A leucine on one helix of the target, DNA polymerase I from Eubacteriales, lay at the heart of this site, with several hydrophobic side chains of a 113-residue nanobody gathered around it. All structures here were predicted, and the binding outcomes were computed from them rather than measured.

Target sequence, possibly a single domain: MKTLSIDIETYSDVPLQKTGVYRYVESPDFEILLFAYSVDNQPVQVIDLACGEQIPKEILLALEDECVIKWAFNATFERICLSRFLGYPTGEYLKPESWRCSMIWSATMGLPLSLEGVTNQKAL

Starting nanobody: DVQLVESGGGLVQPGGSLRLSCAASESISSLRIIAWYRQGPGEQRELVAVITYKGQSYYADSVKGRFTISRDNAKNMVYLLMSNLRPEDTAVYYCNRGENAPWGQGTQVTVSS

Predicted complex (target, then binder):
């Protein structure tokens, strides 16, 4: 695995635009609802976390693997959200060095942007 | 870098149980996601189990219901409890952070009647 393209749909009762991602993910109501991914530009897989589906173990390991390049529309958003999902303590996050932003990736995956995340994803 | 040392391997009969240990040289709180892998004779290395920082566990289909991964952050330890062992579970077992991190020596598990 050389690349992993990621897109997520989330929920939080904290407004992302007013508070930024770090406070957004600290809400007790924060959750990731959908996890979409593509390994090495292969067909997109969608994991419905809200319905109890699980991210594959190989994909979970790839999130910390610095040799795997992670692509996302707003990579800081995905990285910080996924750090909280994995249970990292407040102030500790997935290392940013292997994360990259791609506006094209989000548009090609076809996942609906969250109502709160649309403008922030485009701005970063 | 954190060094991981595997132990607890041995010879066991089919249907037996064994607990593997993975010791970290530093506080395991710097290790977020830990995995167990195995490599059987003439085989490629296989991902067996994964545990997240908060203790969520994930398994290969071949070991579901028989193996349990766990962690004790206070002791800097990750474990693999293997139950109902089969001859096909014979392998060198490794703990690691991912395939691109440095590998330890592993611990040999042999399941033989």
């Amino acid at each position: 695995m050389k690349t992993l393209s990621i897109d997520i749909e989330t929920y939080s009762d904290v407004p992302l635009q007013k508070t930024g991602v770090y406070r957004y993910v600290e809400s007790p109501d924060f959750e990731i609802l959908l996890f979409a991914y593509s390994v090495d530009n292969q067909p997109v897989q969608v994991i419905d976390l809200a319905c109890g589906e699980q991210i594959p173990k190989e994909i979970l390991l790839a999130l910390e693997d610095e040799c795997v390049i992670k692509w996302a529309f707003n990579a800081t958003f995905e990285r910080i959200c996924l750090s909280r999902f994995l249970g990292y303590p407040t102030g500790e996050y997935l290392k940013p060095e292997s994360w990259r932003c791609s506006m094209i990736w989000s548009a090609t995956m076809g996942l609906p942007l969250s109502l709160e995340g649309v403008t922030n994803q485009k701005a970063l | 870098d954190v060094q991981l040392v595997e132990s607890g391997g041995g010879l066991v009969q089919p249907g037996g149980s064994l607990r593997l240990s993975c010791a970290a040289s530093e506080s395991i709180s710097s290790l977020r996601i830990i995995a167990w892998y195995r490599q059987g004779p003439g085989e490629q290395r296989e991902l067996v189990a994964v545990i997240t920082y908060k203790g969520q566990s994930y398994y290969a289909d071949s070991v579901k219901g028989r193996f349990t991964i766990s962690r004790d952050n206070a002791k800097n330890m990750v474990y693999l409890l293997m139950s109902n062992l089969r001859p096909e579970d014979t392998a060198v077992y490794y703990c690691n952070r991912g395939e691109n991190a440095p590998w330890g020596q592993g611990t040999q598990v042999t399941v033989s009647s």

Residues are numbered sequentially along each chain, without an antibody scheme. The leucine, target L61, met binder I33, A35, L47 and V50. Around this core, binder R32 formed a salt bridge with target E92, binder Y53 and K54 lay along target residues F85 to P89, and binder N100 hydrogen-bonded to target D65. Each variant was made from the best design so far, called the parent.

## Variant 1: G98N

As a result of G98N, predicted affinity increased. The glycine in CDR3 had made no consistent contact, whereas asparagine rested against target D65. A small polar side chain plausibly suited this acidic loop residue, and replacing glycine may also have steadied CDR3. This variant became the parent.

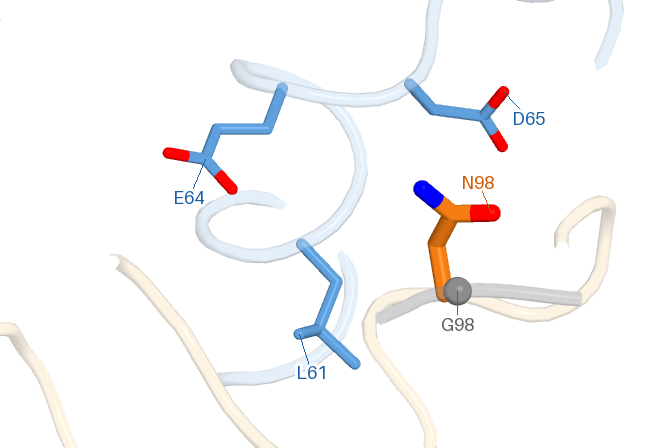
G98N, with the old residue in gray, the new side chain in orange and target L61, E64 and D65 in blue. Only one of the repeated predictions is pictured each time, with dashes for its possible hydrogen bonds; the discussion ignores those that don't recur across predictions.

## Variant 2: A35E

According to the prediction, A35E made the binder far worse at holding the target. The CDR1 alanine had sat against target L61, and with glutamate no reliable binding arrangement emerged. A longer, charged side chain probably fitted poorly against the leucine. The parent was kept.

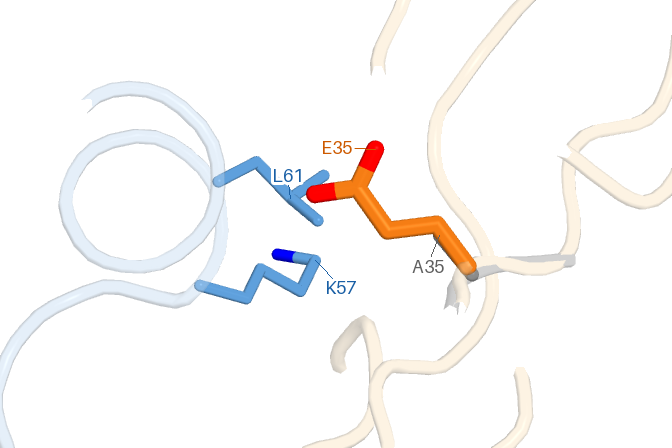
A35E laid onto the parent's pose, beside target K57 and L61.

## Variant 3: R32K and I33V

Taken together, R32K and I33V appeared binding-neutral in the model. In CDR1, lysine preserved the salt bridge to target E92 and the contact with Y88, but lost arginine's contact with E64. Valine still met target L61, E64 and L86, and formed a backbone hydrogen bond to E64 that this parent lacked. These conservative mutations were not carried forward.

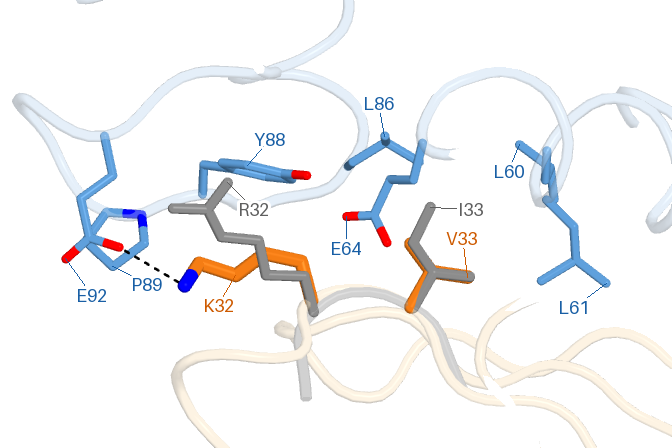
R32K and I33V among target L61, E64, L86, Y88 and E92.

## Variant 4: A35I, Y53L and K54W

After A35I, Y53L and K54W, the binder was expected to bind far more loosely. In the parent, A35 met target L61, Y53 covered target G87 to P89, and K54 hydrogen-bonded to the backbone of target F85. The variant could not be placed with confidence and was dropped. Crowding or loss of that bond might explain this, but no single mutation could be blamed.

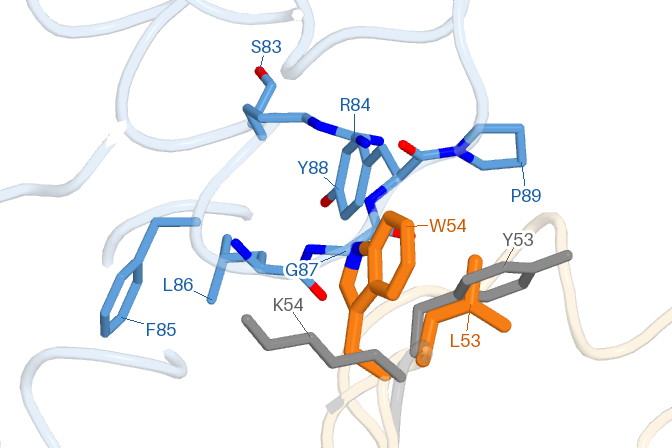
Y53L and K54W overlaid on the parent's pose, along target S83 to P89.

## Variant 5: V50P

As a result of V50P, computed affinity fell sharply. Proline at this CDR2 position touched target K57 and L61 just as valine had, and binder I33 even gained contact with target L60, so the contacts did not explain the loss. Proline restricts the backbone and lacks an amide hydrogen, which may have strained the binder's strand. Valine stayed.

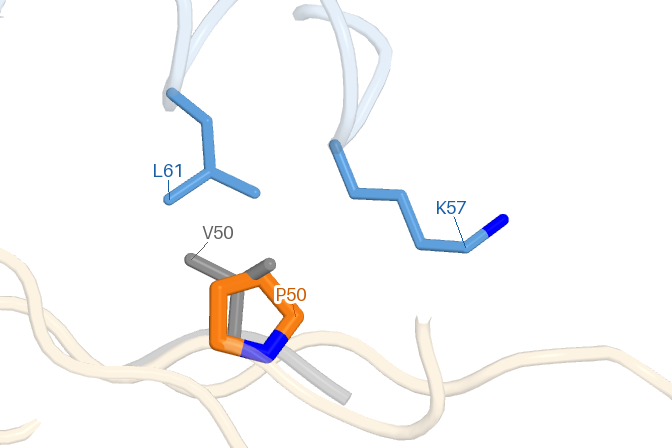
V50P next to target K57 and L61.

## Variant 6: R32S, V50E and S57N

The prediction was that R32S, V50E and S57N greatly weakened the binder's hold. No dependable complex was found, and the parent remained. Serine was presumably unable to replace arginine's salt bridge to target E92, while glutamate brought charge to where valine had met target L61. Binder S57 had only grazed target Q54. The separate effects were unresolved.

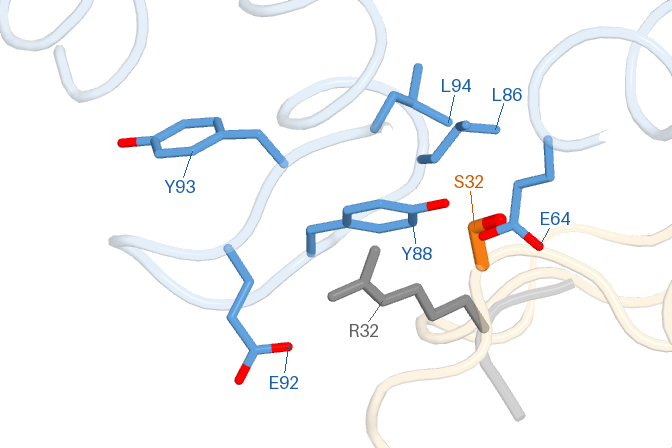
R32S placed on the parent's pose, near target E64, Y88 and E92.

## Variant 7: V50I

Taken on its own, V50I appeared to strongly disfavor binding in the model. Valine had nestled against target K57 and L61, but isoleucine left the binder's placement uncertain and was not kept. Since isoleucine is also hydrophobic and only one carbon larger, the likely lesson was that this spot had little spare room.

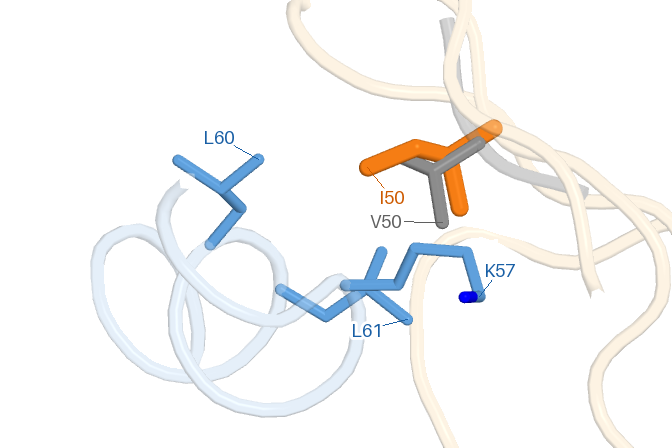
V50I beside target K57, L60 and L61.

## Variant 8: Y53E, R97K and N98T

After Y53E, R97K and N98T, modelled binding was much looser. The mutations removed the aromatic ring lying on target G87 to P89, replaced an arginine that skimmed target L61, and changed the asparagine beside target D65. Any of these could have mattered, and the structure was too uncertain to show new contacts. The parent was unchanged.

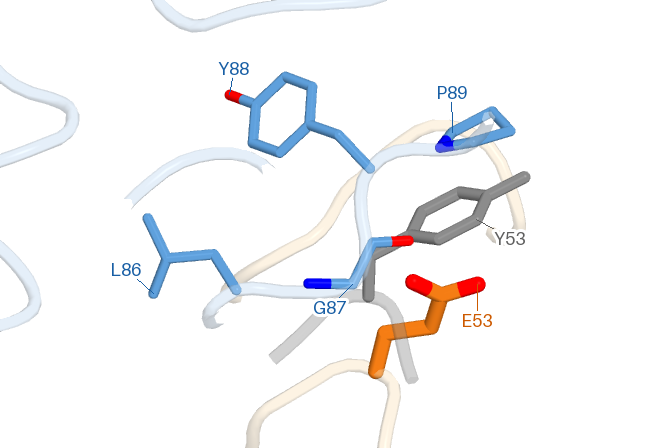
Y53E with target L86, G87, Y88 and P89.

## Variant 9: I33V and S57A

With I33V and S57A, predicted affinity rose. Valine gave up contact with target L61, kept E64 and L86, and made a backbone hydrogen bond to E64. In CDR2, alanine brushed target Q54 as serine had, while binder T52 gained contact with target L86, suggesting a subtle resettling. I33V had been neutral alongside R32K, so the credit could not be assigned to it alone. Both mutations entered the parent.

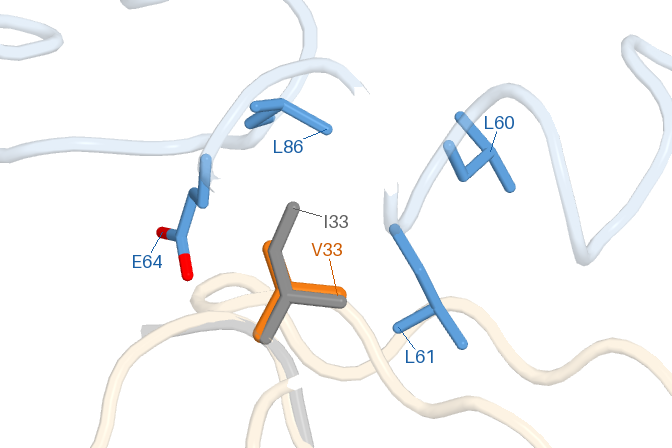
I33V among target L60, L61, E64 and L86.

## Variant 10: V50I, Y53F and Y59F

According to the prediction, V50I, Y53F and Y59F left the binder much less able to hold the target. The parent's V50 met target K57 and L61, its Y53 lay along target L86 to P89, and its Y59 hardly reached target K57. The variant had no trustworthy placement and was discarded. V50I, already damaging alone, was the likeliest cause, leaving the cost of removing the tyrosine hydroxyls unknown.

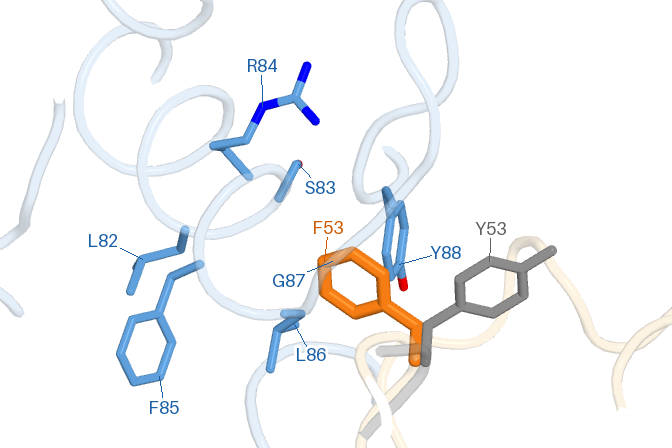
Y53F superimposed on the parent's pose, with target L82 to Y88.

## Variant 11: T52L

By itself, T52L was predicted to favor binding. Both threonine and leucine at this CDR2 position leaned on target L86, so the partner was the same but the chemistry differed. A larger, wholly nonpolar side chain probably covered the target leucine better than one bearing a hydroxyl. The mutation was carried forward.

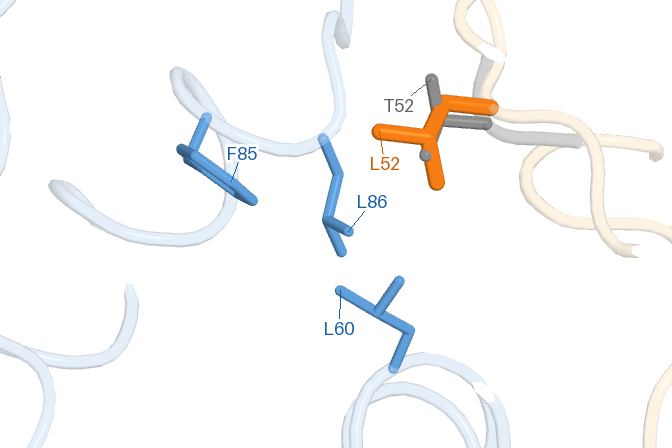
T52L near target L60, F85 and L86.

## Variant 12: L31S, R32K and N100H

After L31S, R32K and N100H, the binder was expected to bind tighter. In CDR1, serine lightly touched target E64, whereas leucine had lacked a stable contact. Lysine retained the contact with target Y88 and the salt bridge to E92, and added a backbone hydrogen bond to E64. In CDR3, histidine kept asparagine's hydrogen bond to target D65 and its contact with C67. A closer fit at target E64 may have helped, though no mutation was isolated. All three joined the parent.

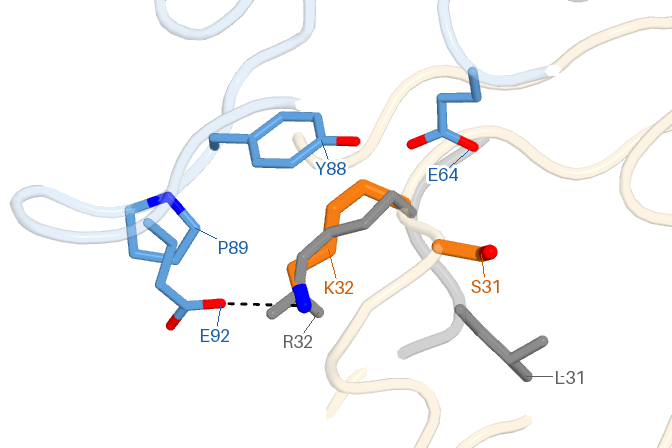
L31S and R32K with target E64, Y88, P89 and E92.

## Variant 13: Y53I and Y59R

Following Y53I and Y59R, computed affinity held. Isoleucine preserved the hydrogen bond between its backbone and that of target L86, while its packing shifted from target G87 and P89 to L86, G87 and Y88. Arginine, like tyrosine, only skirted target K57. Binder K32 lost its links to target E64, Y88 and E92, so these were perhaps dispensable or offset by the new packing. The parent was retained.

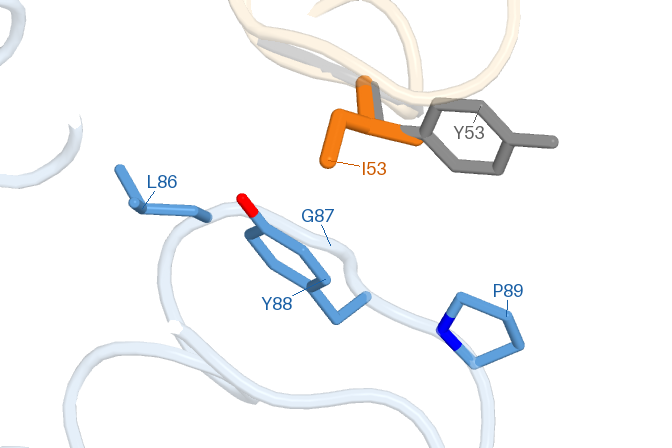
Y53I along target L86 to P89.

## Variant 14: L52A, Y58E and R97K

In the prediction, L52A, Y58E and R97K made the binder's grip far poorer. No convincing complex emerged, and the variant was set aside. Alanine removed most of the side chain that had covered target L86, and glutamate replaced a CDR2 ring spread over target Q54, K57 and L60. Lost hydrophobic packing was a reasonable explanation, although R97K, at a marginal contact with target L61, could not be cleared.

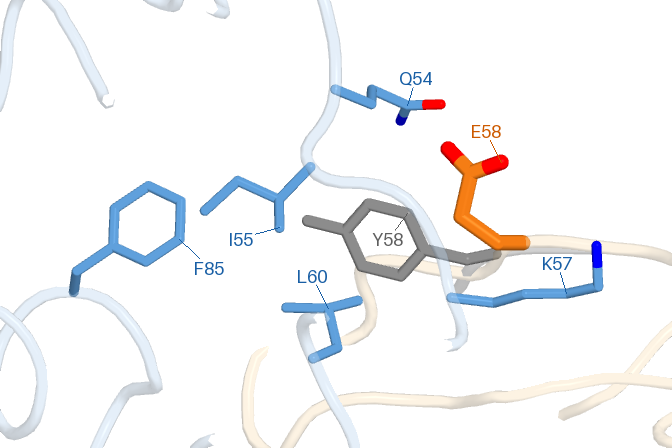
Y58E near target Q54, K57 and L60.

## Variant 15: Y59K

Taken alone, Y59K appeared neutral for predicted binding. Tyrosine and lysine each made only glancing contact with target K57. Tolerance of a positive charge near a target lysine suggested that this CDR2 position lay at the fringe of the interface. The parent kept its tyrosine.

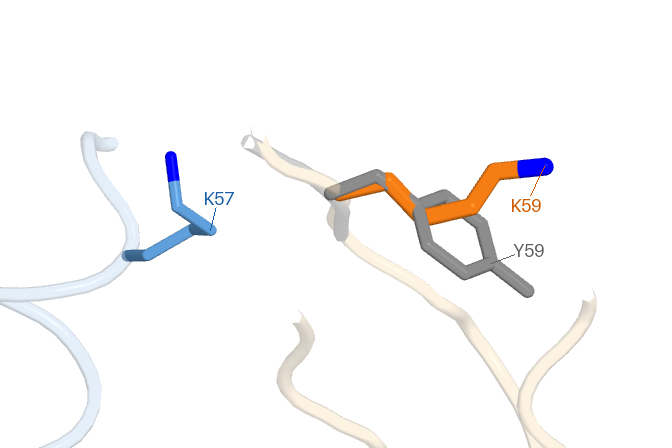
Y59K beside target K57.

## Variant 16: S31T, V50N and Y53V

After S31T, V50N and Y53V, the binder was predicted to bind much more weakly. Its position on the target was unresolved, and the parent stood. Binder S31 had only brushed target E64, and position 53, facing target L86 to P89, had accepted isoleucine. Suspicion therefore fell on V50N, which put a polar amide where valine had met target L61, though it was not tested alone.

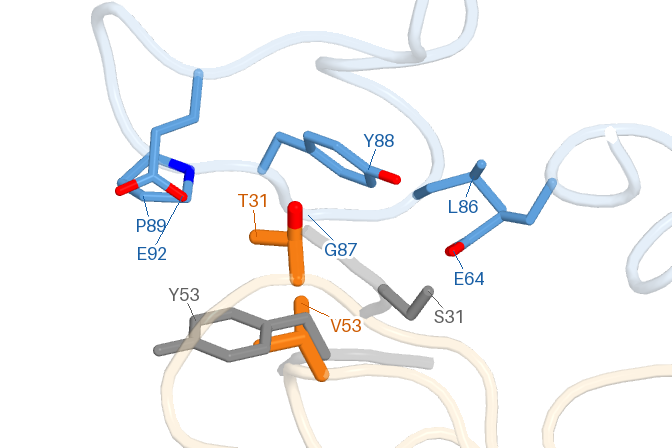
S31T and Y53V laid onto the parent's pose, with target E64, L86 to P89 and E92.

## Variant 17: S31N

With S31N, modelled affinity stayed about level. Asparagine just reached target E64, as serine had, so either small polar side chain seemed acceptable at this edge of CDR1. The mutation was not adopted.

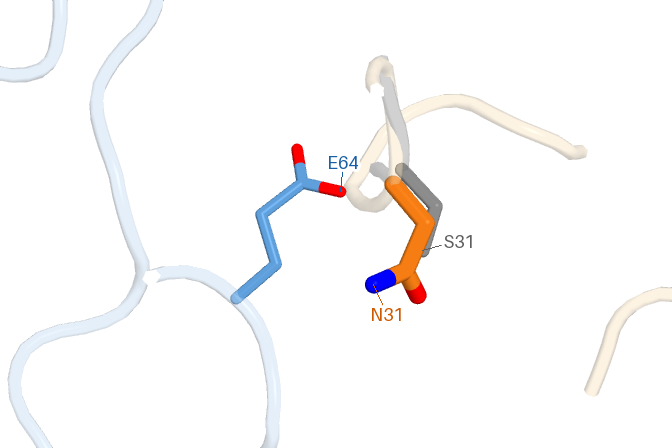
S31N next to target E64.

## The best design and what the target wanted

Variant 12 was the best overall, with far better predicted binding than the start and a confidently modelled interface. It carried L31S, R32K, I33V, T52L, S57A, G98N and N100H.

Final nanobody: DVQLVESGGGLVQPGGSLRLSCAASESISSSKVIAWYRQGPGEQRELVAVILYKGQAYYADSVKGRFTISRDNAKNMVYLLMSNLRPEDTAVYYCNRNEHAPWGQGTQVTVSS

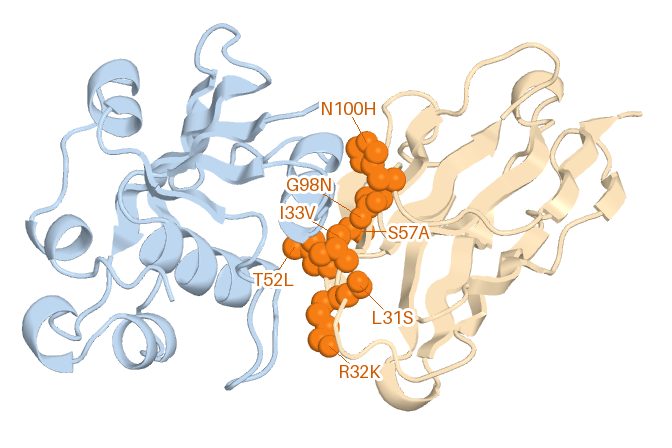
The whole final complex, with the target in pale blue, the binder in pale orange and side chains that differ from the start as orange spheres.

The predictions favored a close hydrophobic fit around target L61, supplied by binder A35, L47 and V50, and nonpolar cover for target L86 from binder V33 and L52. Of these, leucine at 52 was an improvement shown in isolation. Binder Y58 lay across target Q54, K57 and L60, while position 53 bonded through its backbone and accepted tyrosine or, in one combination, isoleucine.

Toward the target's acidic residues, the favored design offered polar partners: binder N98 and H100 at target D65, backbone hydrogen bonds from binder 32 and 33 to target E64, and a positive side chain at binder 32 near target E92. Peripheral binder positions 31 and 59 tolerated some change.

The predictions argued most clearly against glutamate at binder 35 and against replacing V50, since every variant that did so fared far worse. Combinations placing glutamate at binder 53 or 58 were also disfavored. The pattern they favored was to keep small nonpolar side chains at 35 and 50 and refine the contacts around them.